Biochemist: The target is a bacterial response regulatory domain-containing protein, and the binder is a nanobody. Residues are numbered sequentially along each chain.
Target sequence: MANEIVLVYSDNSLVRAAIKRAITPSPSPESAPITIKEFATADALRGYFDDKGQAALVIVDGEATPEGGLGLARQLKDEIYQAPPIVGIIAREADRWLATWARVDAIAFHPIDPRALAREVAVLLTQKMVVSSASSQPSH
Starting nanobody: QVQLQESGGGLVQAGGSLRLSCAVSGIISSTYKMYWYRQAPGKQRELVAIILTGGETVYADSAKGRFTISRDNTKNTVYLQMDNLKPEDTAVYYCNAARGDVEYWGQGTQVTVSS

Here is the predicted structure of the unmutated complex.
Amino acid sequence: MANEIVLVYSDNSLVRAAIKRAITPSPSPESAPITIKEFATADALRGYFDDKGQAALVIVDGEATPEGGLGLARQLKDEIYQAPPIVGIIAREADRWLATWARVDAIAFHPIDPRALAREVAVLLTQKMVVSSASSQPSH
Amino acid sequence: QVQLQESGGGLVQAGGSLRLSCAVSGIISSTYKMYWYRQAPGKQRELVAIILTGGETVYADSAKGRFTISRDNTKNTVYLQMDNLKPEDTAVYYCNAARGDVEYWGQGTQVTVSS
């Protein structure tokens, strides 16, 4: 089985390293292993999807510069048919509202708590597999 | 020393317009998320608008279609253009800059909309 691809966006290499440490080789002992693709710029991440790149999950740093991850997340959700689940990392409780505006599927906080981040990632990867099952959806 | 100085408030008749300014010194405003909040007497402070570091703008429902947030990086200044003002827009308006767990607030400027 090919590993699920998780995209990680931050301009800050220390943030990307903290995310990788939290979720590799997998977000939990029960989870399948993942492959991480790192992006230091928002343009590179958009380019990956423009080139028909696939991903099971995207993790964005809401504090990234010059382009913050929540604005990027909103754009991905608006432009990509059936966009992957997105985890947004924010620094302030006041920015929960901004994460909602961006339509992220889960939030995490700076400074990154590895166990909390890994838990959110594991949940979202599991929910994606459940949605692909033959089980009935509200629409049938 | 970081300062956020709001100006441009005042008394205006309903249907009128005002432009608020937030002059920023001590930091480069384009590297911060910049917010406008307002607080009416006896009410909780509420978000009005945000301009993100990438230039994206976000508005509360009460502001959509009437208010425009913008930034002039050459002047290190953030603006809130408020059109079609209503009496319920009466409040003290605050500028806020945030990056990570660091934030700064201005002193506020009074906007009063008469019916």
Every structure and every effect on binding discussed here is computed, and none has been tested in the laboratory. Start with CDR2 of the nanobody, where V58 lies against target residues W97 and W101. If we make the replacement V58K, do we lose affinity?

Structural biologist: Yes, predicted affinity falls a long way, so the starting design remains the incumbent. The model no longer settles on a trustworthy arrangement of the complex, so K58's contacts can't be read. A likely reason is that lysine brings a positive charge to a spot where valine met two aromatic side chains.

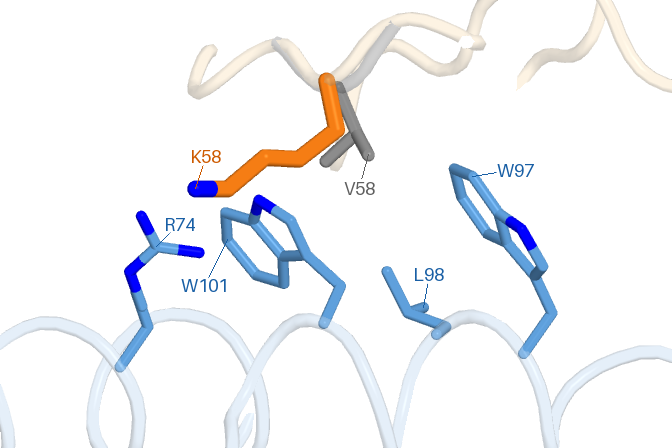
V58K in CDR2, with the variant laid onto the earlier design's pose: old side chain gray, new one orange, and target residues R74, W97, L98 and W101 blue. Only one of the repeated predictions is pictured each time, with dashes for its possible hydrogen bonds; only those that persist from model to model count as bonds in the text.

Biochemist: Next, T53D, also in CDR2. The T53 side chain hydrogen-bonds to the target's backbone at P66. Would one anticipate the T53D variant to bind the target less well than the incumbent?

Structural biologist: No, comparable binding is predicted, and the incumbent stays. D53 loses that hydrogen bond and has only marginal contact with P66, E67 and G68. Elsewhere, the binder's T31 now touches T65, its K33 hydrogen-bonds to the backbone of G62, and its A60 reaches W97. Those gains may offset the loss.

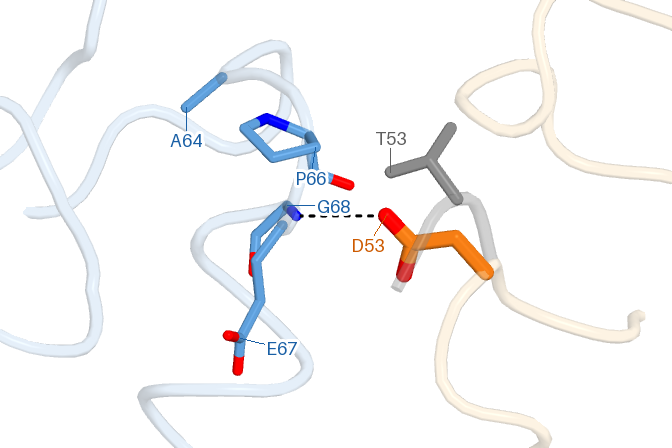
T53D in CDR2, shown with target residues A64, P66, E67 and G68.

Biochemist: Now a double replacement in CDR3, G100N with D101R. G100 hydrogen-bonds through its own backbone to the target's E63, while D101 only grazes A91. Does the pair compromise binding relative to the incumbent?

Structural biologist: No, the model rates it an improvement, and this variant becomes the incumbent. N100 keeps the backbone hydrogen bond and also rests against E63. R101 makes slight contact with A91, H110 and P111. The added contact at N100 may help, but the two replacements arrive together, so neither can be given the credit.

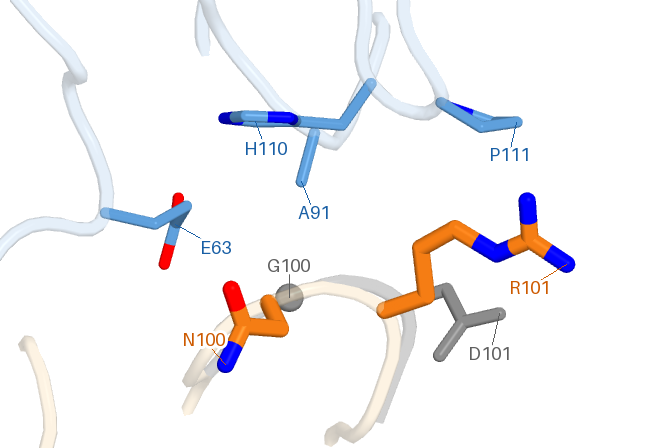
G100N and D101R in CDR3, shown with target residues E63, A91, H110 and P111.

Biochemist: Back to position 58, still valine in the incumbent and still against W97 and W101. Predict the consequence of V58A for target engagement.

Structural biologist: Probably stronger engagement, so the incumbent now carries A58. The smaller side chain still touches both tryptophans. The inference is that this spot accepts a small nonpolar group and doesn't need valine's extra bulk.

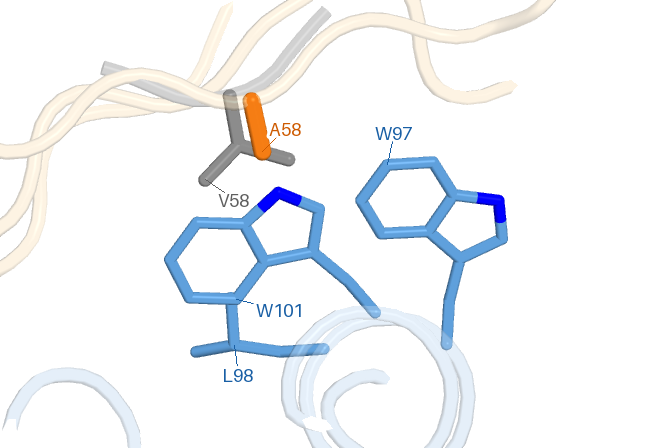
V58A in CDR2, shown with target residues W97, L98 and W101.

Biochemist: In CDR3, N96 hydrogen-bonds to the target's R92. Is the effect of N96Q on affinity positive, negative, or null?

Structural biologist: Positive, by prediction, and Q96 is carried forward. The contacts don't readily explain it. Q96 loses the hydrogen bond and only brushes R92, and Y35 of the binder no longer lies against that arginine, though it still hydrogen-bonds to it. In partial exchange, the binder's E103 now makes close contact with R92 as well as a salt bridge.

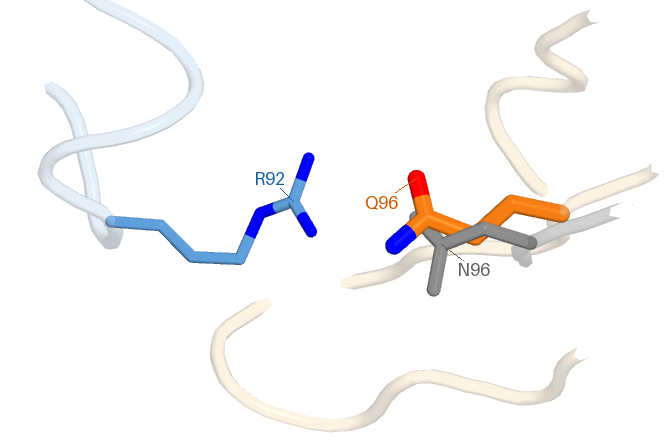
N96Q in CDR3, shown with target residue R92.

Biochemist: Take A58, which touches W97 and W101, down to glycine. If we make the replacement A58G, do we lose affinity?

Structural biologist: Yes, affinity is predicted to fall, and A58 stays in the incumbent. G58 has only faint contact with the two tryptophans. K33 of the binder gains contact with L98, and its R101 gains a side-chain hydrogen bond to the backbone of H110, yet neither rescues the variant. Losing the methyl group probably removes useful nonpolar contact.

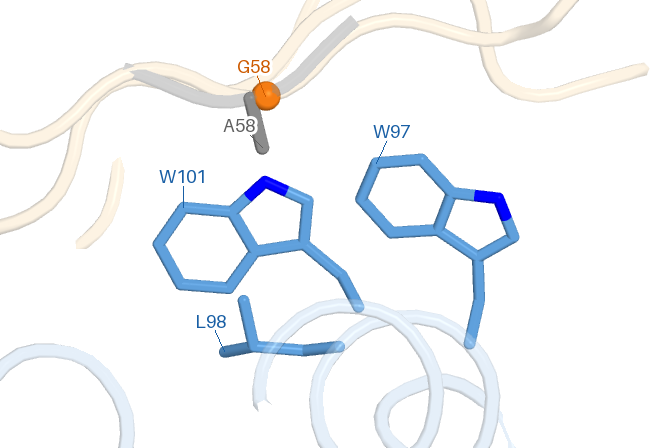
A58G in CDR2, shown with target residues W97, L98 and W101.

Biochemist: G54, in CDR2, sits at the edge of the target's P66 and E67 with very little contact. Would one anticipate the G54D variant to bind the target less well than the incumbent?

Structural biologist: Yes, weaker binding is predicted, and G54 is retained. D54 does make more contact with E67, but both side chains are acidic. Repulsion between like charges is a plausible contributor.

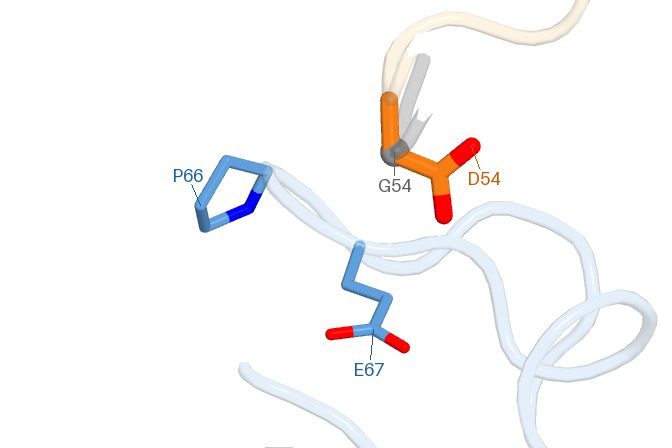
G54D in CDR2, shown with target residues P66 and E67.

Biochemist: Another pair: L52F in CDR2 and E103L in CDR3. L52 nestles against the target's L98 and W101, while E103 contacts R92 and forms a salt bridge with it. Does this double variant compromise binding relative to the incumbent?

Structural biologist: Yes, it is predicted to compromise it severely, and the incumbent is unchanged. No reliable arrangement emerges, so there are no new contacts to interpret. Leucine can't form a salt bridge with R92, which may contribute, but the pair doesn't show how much of the damage belongs to either replacement.

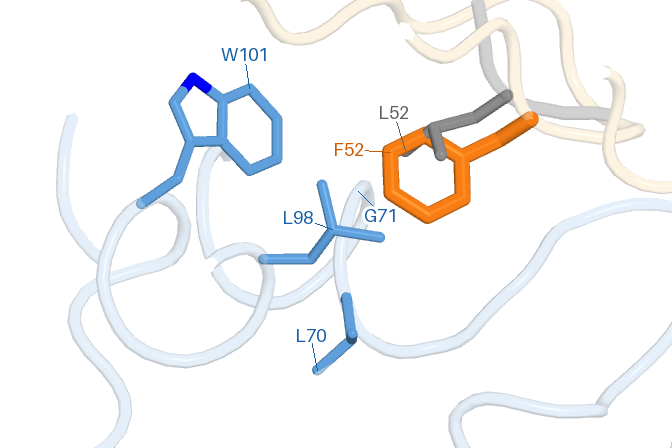
L52F in CDR2, one of the pair's two replacements, shown with target residues L70, G71, L98 and W101.

Biochemist: Return to G54, near P66 and E67, and remove the charge question by using asparagine. Predict the consequence of G54N for target engagement.

Structural biologist: Probably weaker engagement, so glycine stays. N54 hydrogen-bonds to E67 and lies against it, yet the variant still does worse. Charge alone therefore can't account for what happens at this position. Perhaps any side chain here is poorly tolerated, but the contacts don't show why.

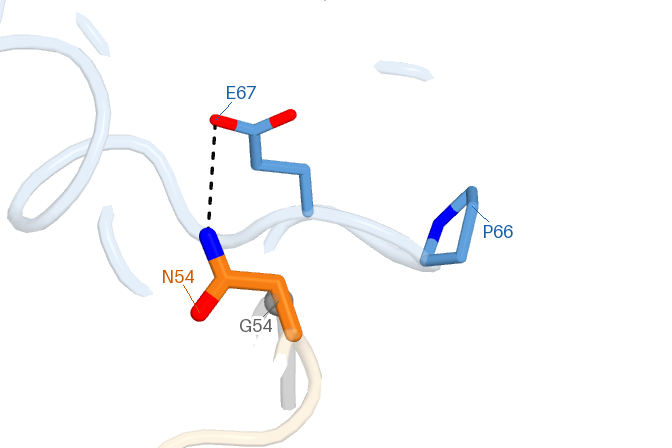
G54N in CDR2, shown with target residues P66 and E67.

Biochemist: Y35 in CDR1 hydrogen-bonds to R92 and D95 of the target. Is the effect of Y35S on affinity positive, negative, or null?

Structural biologist: Negative, according to the model, and Y35 is kept. S35 makes no lasting contact with the target. The binder's T53 gains a side-chain hydrogen bond to the backbone of G68, but its K33 now lies close to R92, placing two positive charges near each other. Serine is probably too small to replace what the tyrosine does.

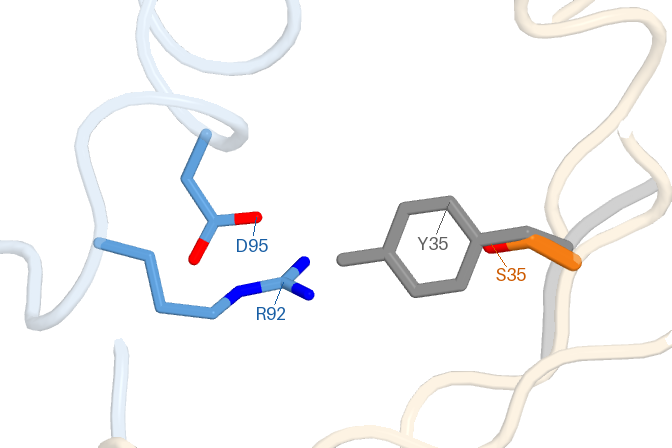
Y35S in CDR1, shown with target residues R92 and D95.

Biochemist: I50 in CDR2 lies against W97 and L98. If we make the replacement I50Y, do we lose affinity?

Structural biologist: Yes, the predicted loss is large, and I50 remains. The model finds no dependable placement for this variant, so its contacts are unknown. Tyrosine is larger than isoleucine and adds a polar hydroxyl, either of which may suit this nonpolar surface poorly.

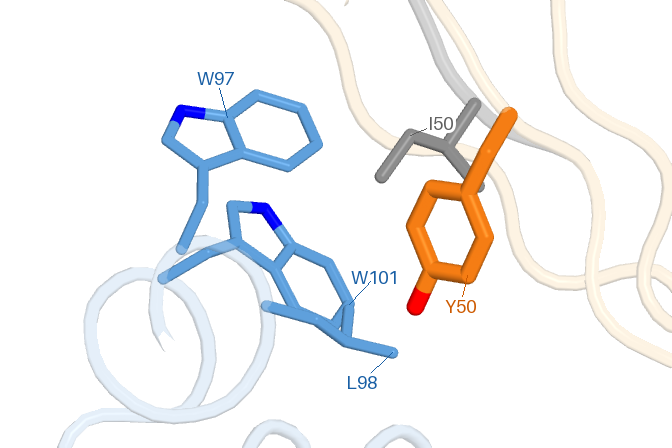
I50Y in CDR2, shown with target residues W97, L98 and W101.

Biochemist: At position 58, A58 touches W97 and W101. Glutamine is longer and polar but uncharged. Would one anticipate the A58Q variant to bind the target less well than the incumbent?

Structural biologist: Yes, far weaker binding is predicted, so alanine stays. Q58 touches both tryptophans and even hydrogen-bonds to W101, while the binder's T53 side chain gains a hydrogen bond to the backbone of G68. More contacts don't mean a better variant here. The likely problem is a long polar side chain in a mostly nonpolar spot.

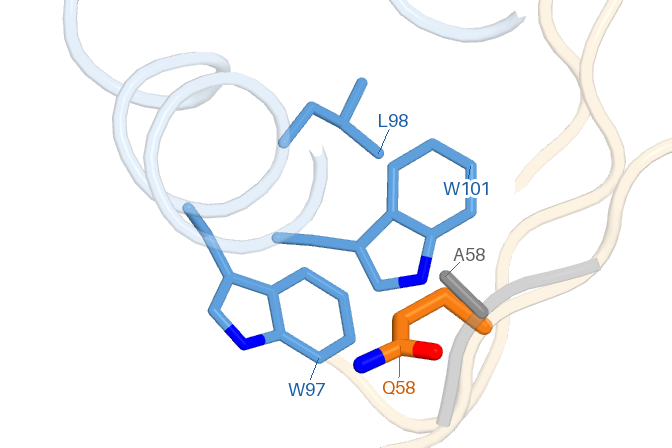
A58Q in CDR2, shown with target residues W97, L98 and W101.

Biochemist: Then try a larger side chain that is fully nonpolar, again replacing A58 beside W97 and W101. Does A58L compromise binding relative to the incumbent?

Structural biologist: Yes, badly, by prediction, and A58 survives again. L58 touches W97, L98 and W101. T53 gains the hydrogen bond to G68's backbone, and R101 gains one to H110's. However, the binder's I50 loses its contact with L98. Leucine's bulk may displace a neighbor that was already well placed.

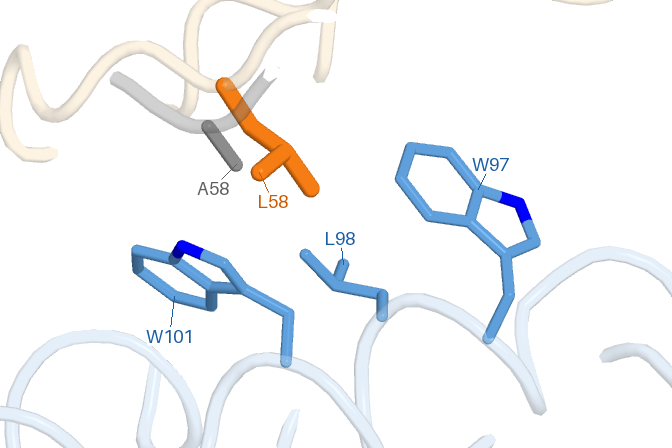
A58L in CDR2, shown with target residues W97, L98 and W101.

Biochemist: Proline is nonpolar too, but more compact than leucine. With A58 still against W97 and W101, predict the consequence of A58P for target engagement.

Structural biologist: Probably stronger engagement, and P58 enters the incumbent. It touches W97, L98 and W101, and I50 keeps its place on L98. T53 also gains the hydrogen bond to G68's backbone, but that appeared in the glutamine and leucine variants too, so it doesn't set this one apart. A compact nonpolar side chain seems to add contact without leucine's apparent cost.

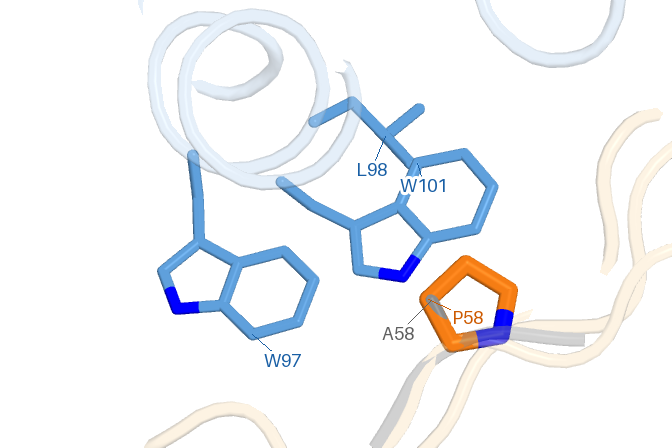
A58P in CDR2, shown with target residues W97, L98 and W101.

Biochemist: Now P58, touching W97, L98 and W101, is replaced by a small polar residue. Is the effect of P58S on affinity positive, negative, or null?

Structural biologist: Negative, and the predicted drop is large, so proline stays. S58 still meets W97 and W101 and hydrogen-bonds to W101, but contact with L98 is gone. Small size alone is evidently not enough; serine's polarity and the lost nonpolar contact probably both count against it.

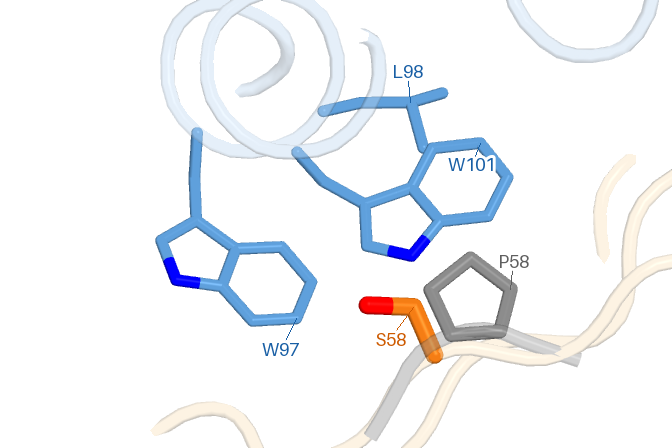
P58S in CDR2, shown with target residues W97, L98 and W101.

Biochemist: In CDR3, E103 contacts R92 and forms a salt bridge with it. If we make the replacement E103R, do we lose affinity?

Structural biologist: Yes, a large loss is predicted, and E103 is kept. The model gives no arrangement firm enough to read contacts from. The probable reason is charge: arginine would face the target's own arginine, replacing an attraction with a repulsion.

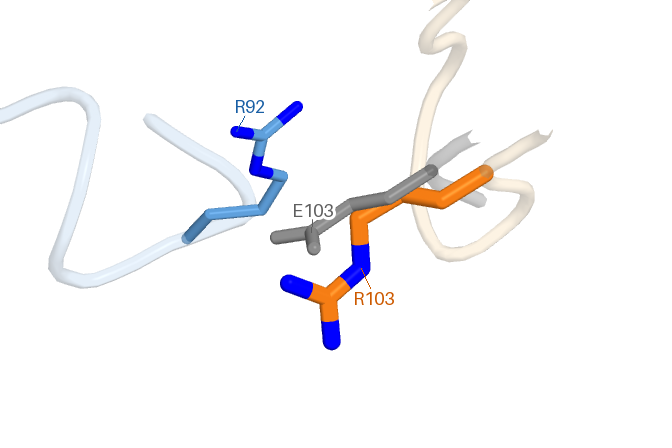
E103R in CDR3, shown with target residue R92.

Biochemist: Which design is best overall, and how does it differ from the start?

Structural biologist: It is the incumbent carrying P58, Q96, N100 and R101. It is predicted to bind far better than the starting nanobody, and its modeled interface is confident.
Best design: QVQLQESGGGLVQAGGSLRLSCAVSGIISSTYKMYWYRQAPGKQRELVAIILTGGETPYADSAKGRFTISRDNTKNTVYLQMDNLKPEDTAVYYCQAARNRVEYWGQGTQVTVSS

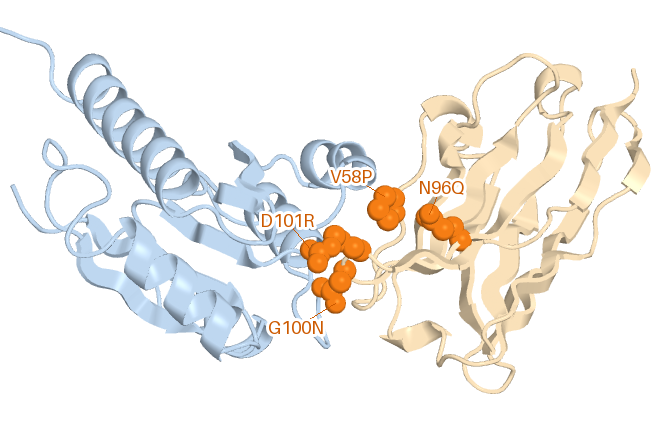
The whole complex, with the target pale blue, the nanobody pale orange, and the side chains that differ from the start shown as orange spheres.

Biochemist: So what does this target want from a binder?

Structural biologist: The predictions favor a nonpolar CDR2 surface against W97, L98 and W101. Position 58 is the most thoroughly explored: compact nonpolar side chains do best, with proline ahead of alanine and alanine ahead of valine. Glycine offers too little, leucine seems too bulky, and lysine, glutamine and serine all fare badly, even when they gain a hydrogen bond. I50 is best left alone, at least in preference to tyrosine. L52 also touches this surface, but it was changed only alongside E103, so its own importance is unresolved.

Around R92, the predictions favor an acidic residue at 103 and tyrosine at 35. Reversing the charge at 103 is costly. Glutamine at 96 is preferred to asparagine, for reasons the contacts leave unclear. K33 forms salt bridges with E63 and D95, a sensible match of charges, although K33 was never replaced.

Near P66 and E67, keep glycine at 54, since both aspartate and asparagine weaken predicted binding. Position 53 is more forgiving, with threonine and aspartate about equal. N100 and R101 are worth keeping as a pair, with their separate contributions unknown. Above all, avoid judging a replacement by its number of contacts: at position 58, the character and size of the side chain matter more.